Mutations in a minibinder directed at a TNase-like protein

The target was a TNase-like domain-containing protein from unclassified Theionarchaea, and the sequence used may represent a single domain. Its binding site consisted mainly of loops, with a few adjoining strand residues, and mixed hydrophobic with charged side chains.

Target sequence: MKEIHVHLGHSSLDPDKHCFDGDSSYVTGSFENTLVRLLGVDAFEVRGLNLYYLRKSGFLNRLDGELRKYLEPKLTNESIGIHKNLGFEARDFLESILEEDLVLSFEKEVLDRYERPLVYLTAEDQDMYNLRLVQAGYAIPYFIYPNAVSPTEEGEFTYDTLEKFQDAAVEAKRNNLGIWEFMDRTLLPMELRFLTRRELPVKYCADLERNLLYSPQYYFKVPIENRLFFYPKDVLTALQKKFRPATGCDRWLHKVWKALREKEEKKEE

Starting minibinder, 83 residues: MSEELEIFLRRYKRFLRKVYRAFRERGFDDDDDDDEIFDDLDEDLEEEQEALREQLKKLVQENPQYLTIFLKEQNQYRKIFRR

Backbone model:
């Protein structure tokens, strides 16, 4: 992967602010201060959620019943306060470890949906900040296909970088670090976002340990450290790579999977 | 600068102008953070955004320093179109 050397940047409004949140940092070089998004991680939000407006909007009635049941205990002001505090702690942690001279490197995607560079961020001779955030318990692994996924010669997937992040998350969880102390009492970053935006989850979630693929609203059935997300356009690829649809997923997904398996069985004969 | 990059930058500038125009027509609720301008893009703009993102990815794979040029130009375009 090719590298770009940059320097630590800052907000245009505050020269002492080097991070927008726990997974976004400013960099500069031959270009002006630019916000980059740290690839493969999701830090807690520095914004809250208005429960009154959420409930008044009727959005919760659009959620799948099992997802709503899973989320409902976490729809409290205490939970949202915990989330926001963890978001500020993640930002402060990243601010505290960032160095002046930085290197950007990339996976297969270059920009996120907000036109920010999507990067691994590294200081010389150190592990990437992305991984260090997970190690410290201030971010969870959050990968979307095709990033951090490589085909084998046999046409299966390998997950070398993703596995490093999984191992870091497992260790942080085992040691009850940061967010893991509060994980069962608050919302995940993606959950806060989709509730705030009143948008249903759209990405399919694979369980890397069990090789199962879950419908978008069933992501919560997959342990956080085992998740790999697929946009709908990539679902066929996931099924071709032997992620089996989990029980209770969409009927059409099971039909496609069955057809693919029958086609492969005939081909092998 | 390569011809391919010059063509891309012209297309990107036009795209970004359309994005800011659409955002301004819906109102302003962001002073310094332009990330929200990409929320609620209409279907045509979303398609254009995806095509440009794929084109940039191809260019950067060939020469990573093209990203540096893109970021410099993007910052200039944002300054022009912000007001």

All structures and effects on binding described here were computed, and none was tested by experiment. In the starting model, binder helix 4 lay against target Ile4, Phe31 and Pro117, helix 3 covered target Val110 and Leu111, and helices 1 and 2 approached target Tyr114 and Glu115. Each binder mutant was made from, and compared with, the best design up to that point, termed the template.

The first mutant changed Asp35 to Asn in helix 2, where the aspartate rested against target Tyr114 and formed a salt bridge with target Arg116. Predicted binding was essentially unchanged, and the template was kept. The neutral amide lost the salt bridge but still touched target Tyr114, which gained a hydrogen bond from binder Asp39. The ion pair was apparently either minor or readily compensated.

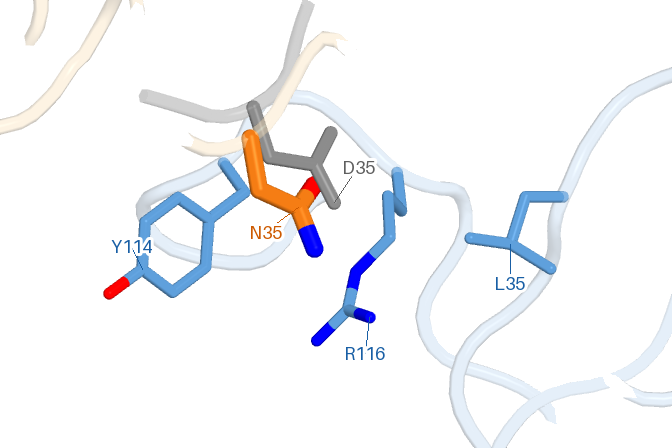
Binder Asp35 (gray) to Asn (orange), with target Leu35, Tyr114 and Arg116 in blue. In every panel, a dashed line is a polar contact in that particular model; some don't hold up in repeat predictions, and the text doesn't count them.

The next mutant combined Asp33 to Ala in the loop before helix 2, Phe38 to Leu in helix 2, and Leu56 to Ile in helix 3. Asp33 had touched target Phe20, Phe38 target Tyr114 and Glu115, and Leu56 target Leu111. The combination was predicted to impair binding severely and was discarded. Ala33 left target Phe20, Leu38 retained only target Tyr114, and Ile56 reached target Val110 as well as Leu111, from which binder Phe70 withdrew. Poorer aromatic packing may have been responsible, although no mutation was isolated.

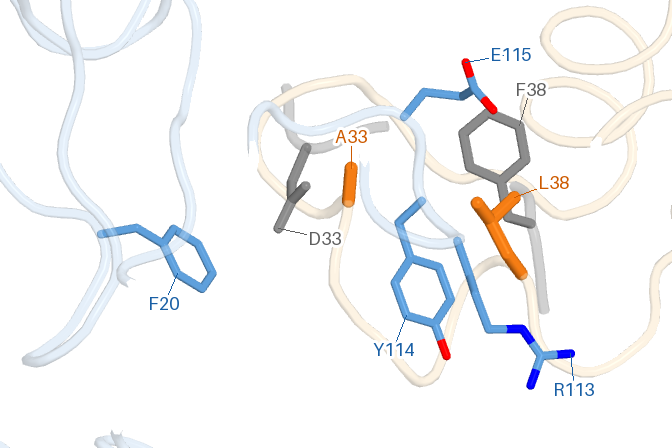
Binder Phe38 to Leu and Asp33 to Ala, with target Phe20, Tyr114 and Glu115.

Phe38 to Arg was then combined with Glu62 to Gln in helix 3 and Phe70 to Ala in helix 4. Phe38 had lain against target Tyr114 and Glu115, and Phe70 against target Leu111, whereas Glu62 had no stable partner. This mutant came out far behind in the prediction. Arg38 hydrogen-bonded to the backbone of target Tyr114 but lost target Glu115, and neither Gln62 nor Ala70 engaged the target. The new bond probably could not replace the packing of two aromatic rings.

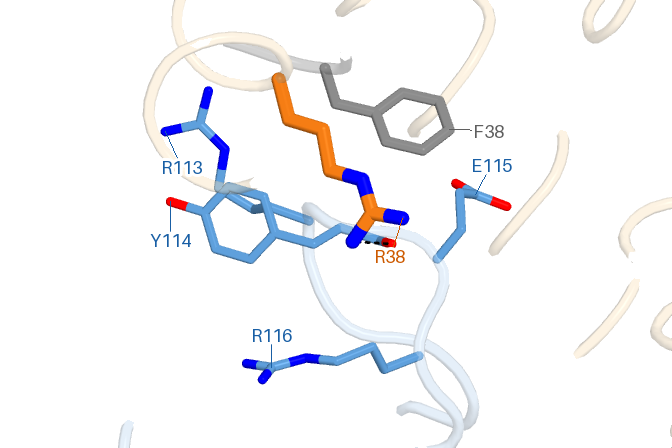
Binder Phe38 to Arg, with target Arg113, Tyr114, Glu115 and Arg116.

Another mutant carried Tyr12 to His in helix 1, with Asp32 to Lys and Asp33 to Glu in the loop. Tyr12 had hydrogen-bonded to target Glu115, Asp32 had contacted target Ser12 and Leu13, and Asp33 target Phe20. Predicted binding was improved, and this became the template. His12 and Glu33 preserved their predecessors' contacts, while Lys32 made no lasting ones. Hydrogen bonds formed from binder Asp39 to target Tyr114 and from binder Gln74 to target Glu115, although binder Gln49 lost its bond to that glutamate and Asp35 its salt bridge. Binder Asp40 also parted from target Glu199. Reduced repulsion around this acidic binder segment may have helped, but the gain could not be assigned to one mutation.

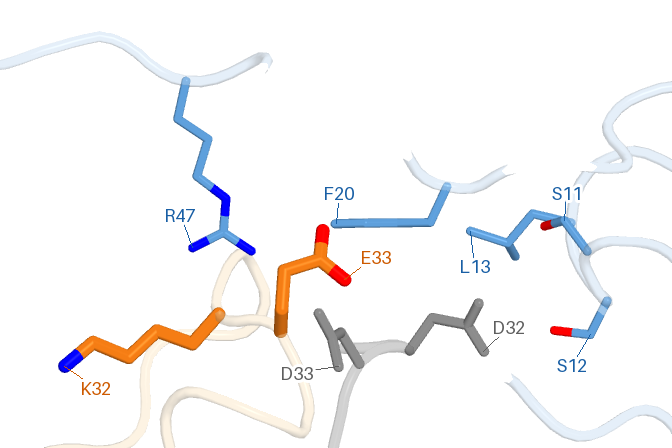
Binder Asp33 to Glu and Asp32 to Lys, with target Ser12, Leu13, Phe20 and Arg47.

Phe15 to Glu in helix 1 was introduced alongside Leu71 to Phe and Gln74 to Arg in helix 4. Phe15 had grazed target Glu115, Gln74 had hydrogen-bonded to its backbone and side chain, and Leu71 had sat against target Phe31 and Pro117. Predicted binding was greatly reduced, so the template stood. The binder could not be placed reliably, leaving no contacts to interpret. Replacing a hydrophobic ring with a charge, or enlarging position 71, might have disturbed packing.

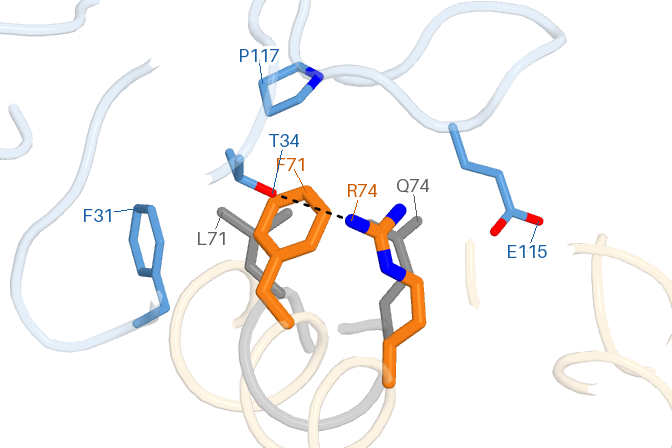
Binder Leu71 to Phe and Gln74 to Arg, with target Phe31, Thr34, Glu115 and Pro117.

Lys57 to Ala shortened a helix 3 residue that formed a salt bridge with target Glu109 and touched target Val110. The mutation was predicted to improve binding and was carried forward. Ala57 still met target Val110, and packing extended from binder Arg53, Pro64 and Leu71 to target Asp112, Ile4 and Thr34, respectively. Binder Glu54 no longer lay near target Glu109. Closer seating and less repulsion plausibly outweighed the loss of the salt bridge and of contacts made by binder Glu33 and Asn75.

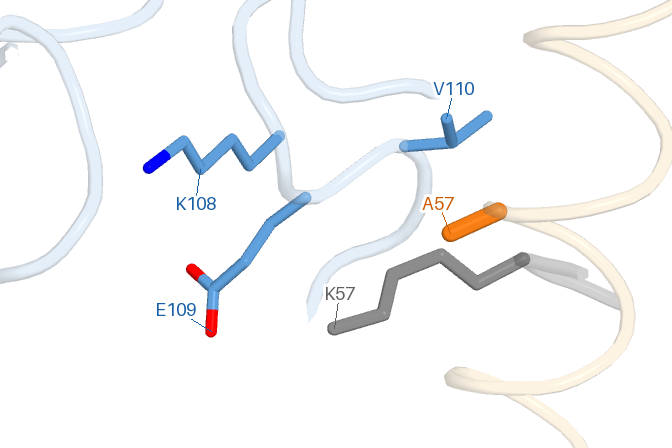
Binder Lys57 to Ala, with target Lys108, Glu109 and Val110.

Gln74 to Arg was next made alone, replacing the glutamine that bonded to the backbone and side chain of target Glu115. It came out ahead in the prediction and became the template. Arg74 kept the backbone bond and lay along the glutamate, while binder Asn75 regained hydrogen bonds to target Thr34 and the backbone of target Glu32. A long, positive side chain seemed to suit this acidic spot, suggesting that the earlier triple mutant had suffered from its other mutations or their combination.

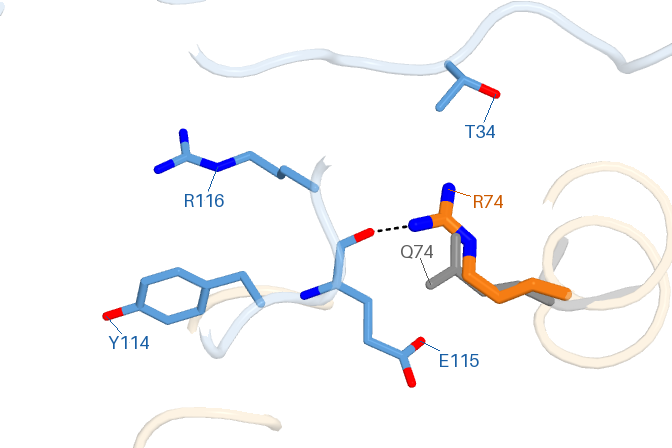
Binder Gln74 to Arg, with target Thr34, Tyr114, Glu115 and Arg116.

The following mutant comprised Asp39 to Gln in helix 2, Leu71 to Phe and Arg74 to Leu. Asp39 had hydrogen-bonded to target Tyr114 and Arg74 to the backbone of target Glu115, while Leu71 had touched target Phe31, Thr34 and Pro117. Predicted binding fell sharply, and the mutant was dropped. Gln39 and Leu74 made only glancing contact, and binder Arg78 lost a bond to the backbone of target Tyr114 and a salt bridge with target Glu115. Phe71 additionally reached target Leu104. Loss of the polar network was a likely cause, and the phenylalanine's own effect remained unresolved.

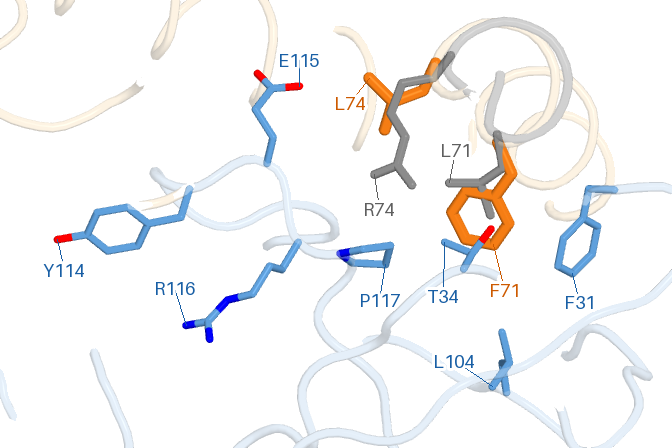
Binder Leu71 to Phe and Arg74 to Leu, with target Phe31, Leu104, Glu115 and Pro117.

Ala22 to Ser, Gln61 to His and Thr68 to Glu altered helices 1, 3 and 4 together. Ala22 had made no consistent contact, Gln61 had brushed target Lys2, Glu107 and Lys108, and Thr68 had rested on target Ile4 and Phe31. The mutant drew level in the prediction and was not adopted. Ser22 remained unengaged, His61 bonded to the backbone of target Glu107 and Lys108, and Glu68 kept the threonine's partners. Binder Arg53 gained a salt bridge with target Glu109. The contacts did not explain the lack of benefit.

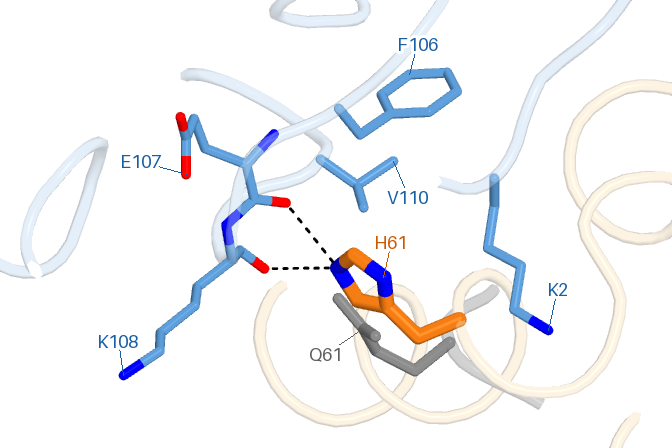
Binder Gln61 to His, with target Lys2, Glu107 and Lys108.

Gln61 to His was also examined alone, at the same loose contact with target Lys2, Glu107 and Lys108. Predicted binding remained about the same, and the template was retained. The backbone bonds and the binder Arg53 salt bridge reappeared, while binder Thr68 lost target Ile4. These polar interactions may only have repaid the cost of displacing water.

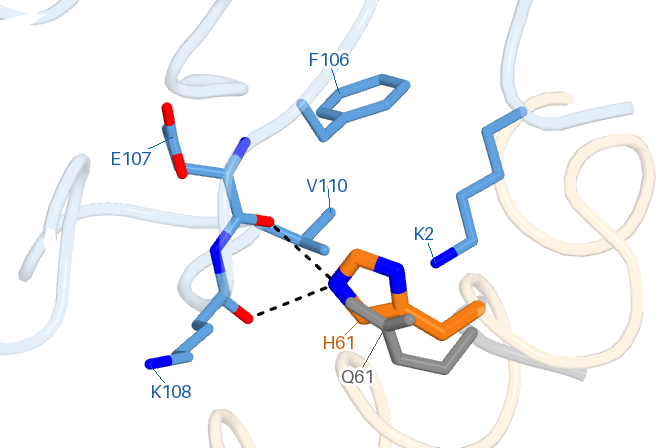
Binder Gln61 to His, with target Phe106, Glu107, Lys108 and Val110.

Asp35 to Phe and Thr68 to Glu were joined by Glu50 to Lys in helix 3. Asp35 had touched target Tyr114, Thr68 target Ile4 and Phe31, and Glu50, marginally, target Lys233. No appreciable change in binding was predicted, and none was carried forward. Phe35 spread across target Phe20, Leu35, Tyr114 and Arg116, Glu68 added a salt bridge with target Lys2 and a hydrogen bond to target Ser30, and Lys50 found no stable partner. Binder Glu33 also gained contacts, but losses at binder Asp39, Arg53 and Ala57 may have offset these additions.

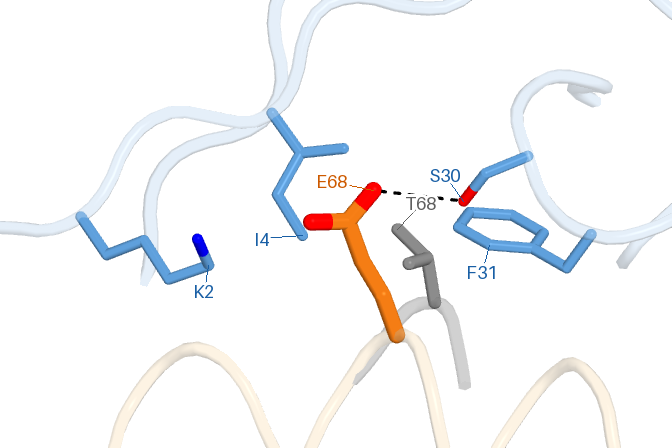
Binder Thr68 to Glu, with target Lys2, Ile4, Ser30 and Phe31.

A single mutant changed Thr68 to Glu beside target Ile4 and Phe31. Predicted binding was effectively unaltered, leaving the template in place. Glu68 kept both contacts without forming the polar bonds seen in the preceding mutant, so its aliphatic portion probably just stood in for threonine.

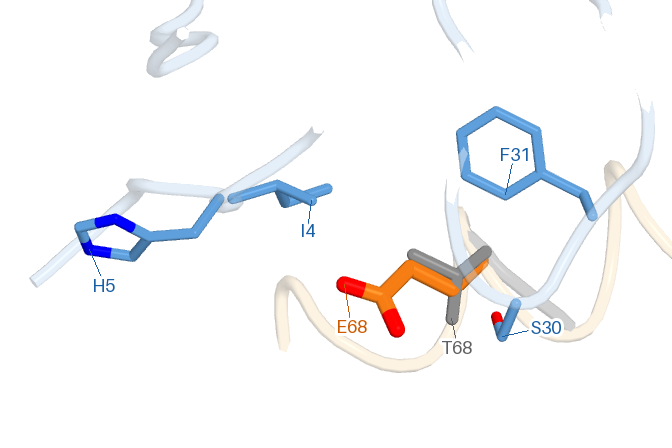
Binder Thr68 to Glu, with target Ile4, His5, Ser30 and Phe31.

Glu50 to Lys alone reversed the charge of a residue that scarcely reached target Lys233. It came out about even in the prediction and was not retained. Lys50 had no persistent contact, and binder Arg53 lost a hydrogen bond to the backbone of target Leu111. Position 50 appeared too peripheral for its charge to matter.

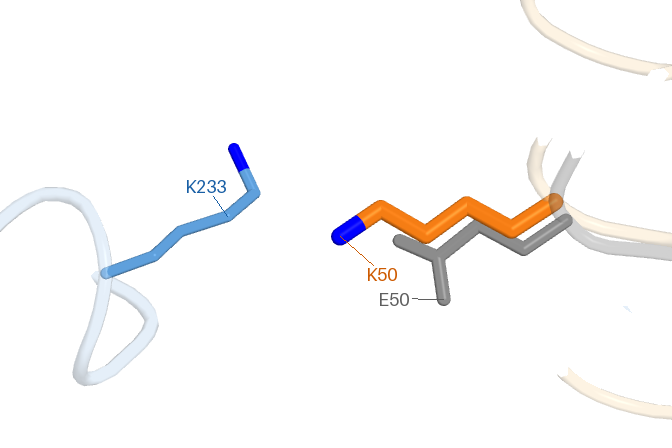
Binder Glu50 to Lys, with target Lys233.

Asp35 to Phe, Gln61 to His and Thr68 to Glu were combined, replacing residues that adjoined target Tyr114, the target Glu107 region, and target Ile4 and Phe31, respectively. Predicted binding was comparable to that of the template, which was kept. Phe35 again packed broadly, His61 made its backbone bonds, and Glu68 preserved the existing packing. Binder Arg53 and Arg74 formed salt bridges with target Glu109 and Glu115, while binder Asp39 ceased to pack against target Tyr114. Additional contacts were thus a poor guide to predicted affinity.

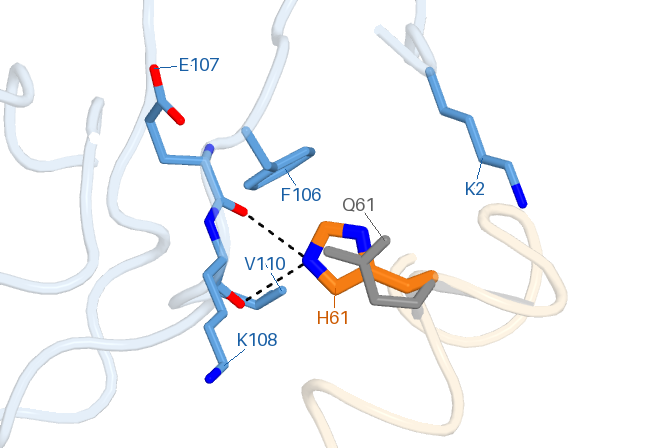
Binder Gln61 to His, with target Lys2, Phe106, Glu107 and Lys108.

Tyr77 to Asn replaced a helix 4 residue with no sustained target contact. Binding was predicted to stay much the same, and the template was unchanged. Asn77 likewise made no lasting contact, consistent with a position outside the interface.

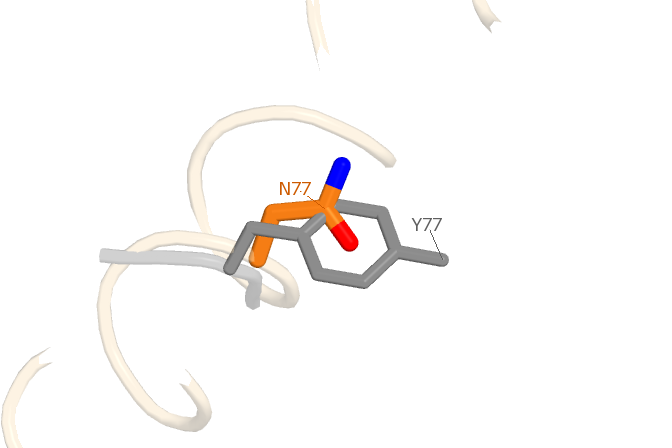
Binder Tyr77 to Asn, with no target residue near enough to be shown.

The best design carried Tyr12 to His, Asp32 to Lys, Asp33 to Glu, Lys57 to Ala and Gln74 to Arg. It came out far ahead of the starting design in the prediction, with a confidently modeled interface.

Final sequence: MSEELEIFLRRHKRFLRKVYRAFRERGFDDDKEDDEIFDDLDEDLEEEQEALREQLAKLVQENPQYLTIFLKERNQYRKIFRR

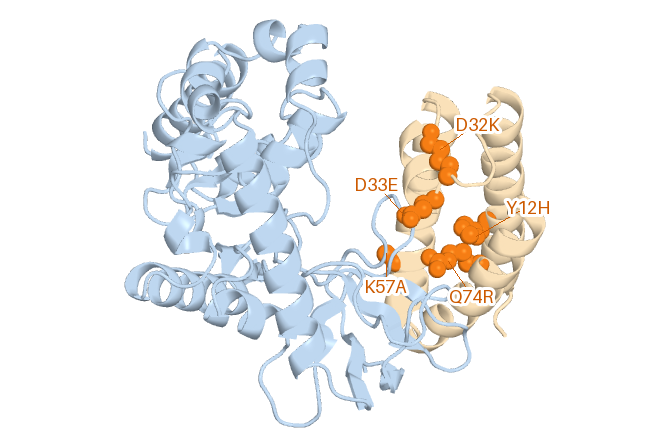
The final complex, with the target in pale blue, the binder in pale orange and side chains that differ from the start as orange spheres.

Overall, the predictions favored a hydrophobic face beside a polar network. Binder Leu56, Val60, Leu67, Phe70 and Leu71 covered target Ile4, Phe31, Phe106, Val110, Leu111 and Pro117, with a small alanine preferred over lysine at binder position 57. Around target Tyr114 and Glu115, the favored binder had an aromatic ring at position 38, hydrogen-bonding side chains at 12 and 39, and arginines at 74 and 78, while its Asn75 and Lys79 engaged target Glu32. Only the preferences at 57 and 74 were established by single mutations.

The substitutions tried at binder positions 22, 35, 50, 61, 68 and 77 offered no predicted advantage, even when they added contacts. The predictions argued against combinations that removed binder Phe38 or Phe70, or that enlarged Leu71 while either placing a charge at position 15 or removing the hydrogen bonds at 39 and 74.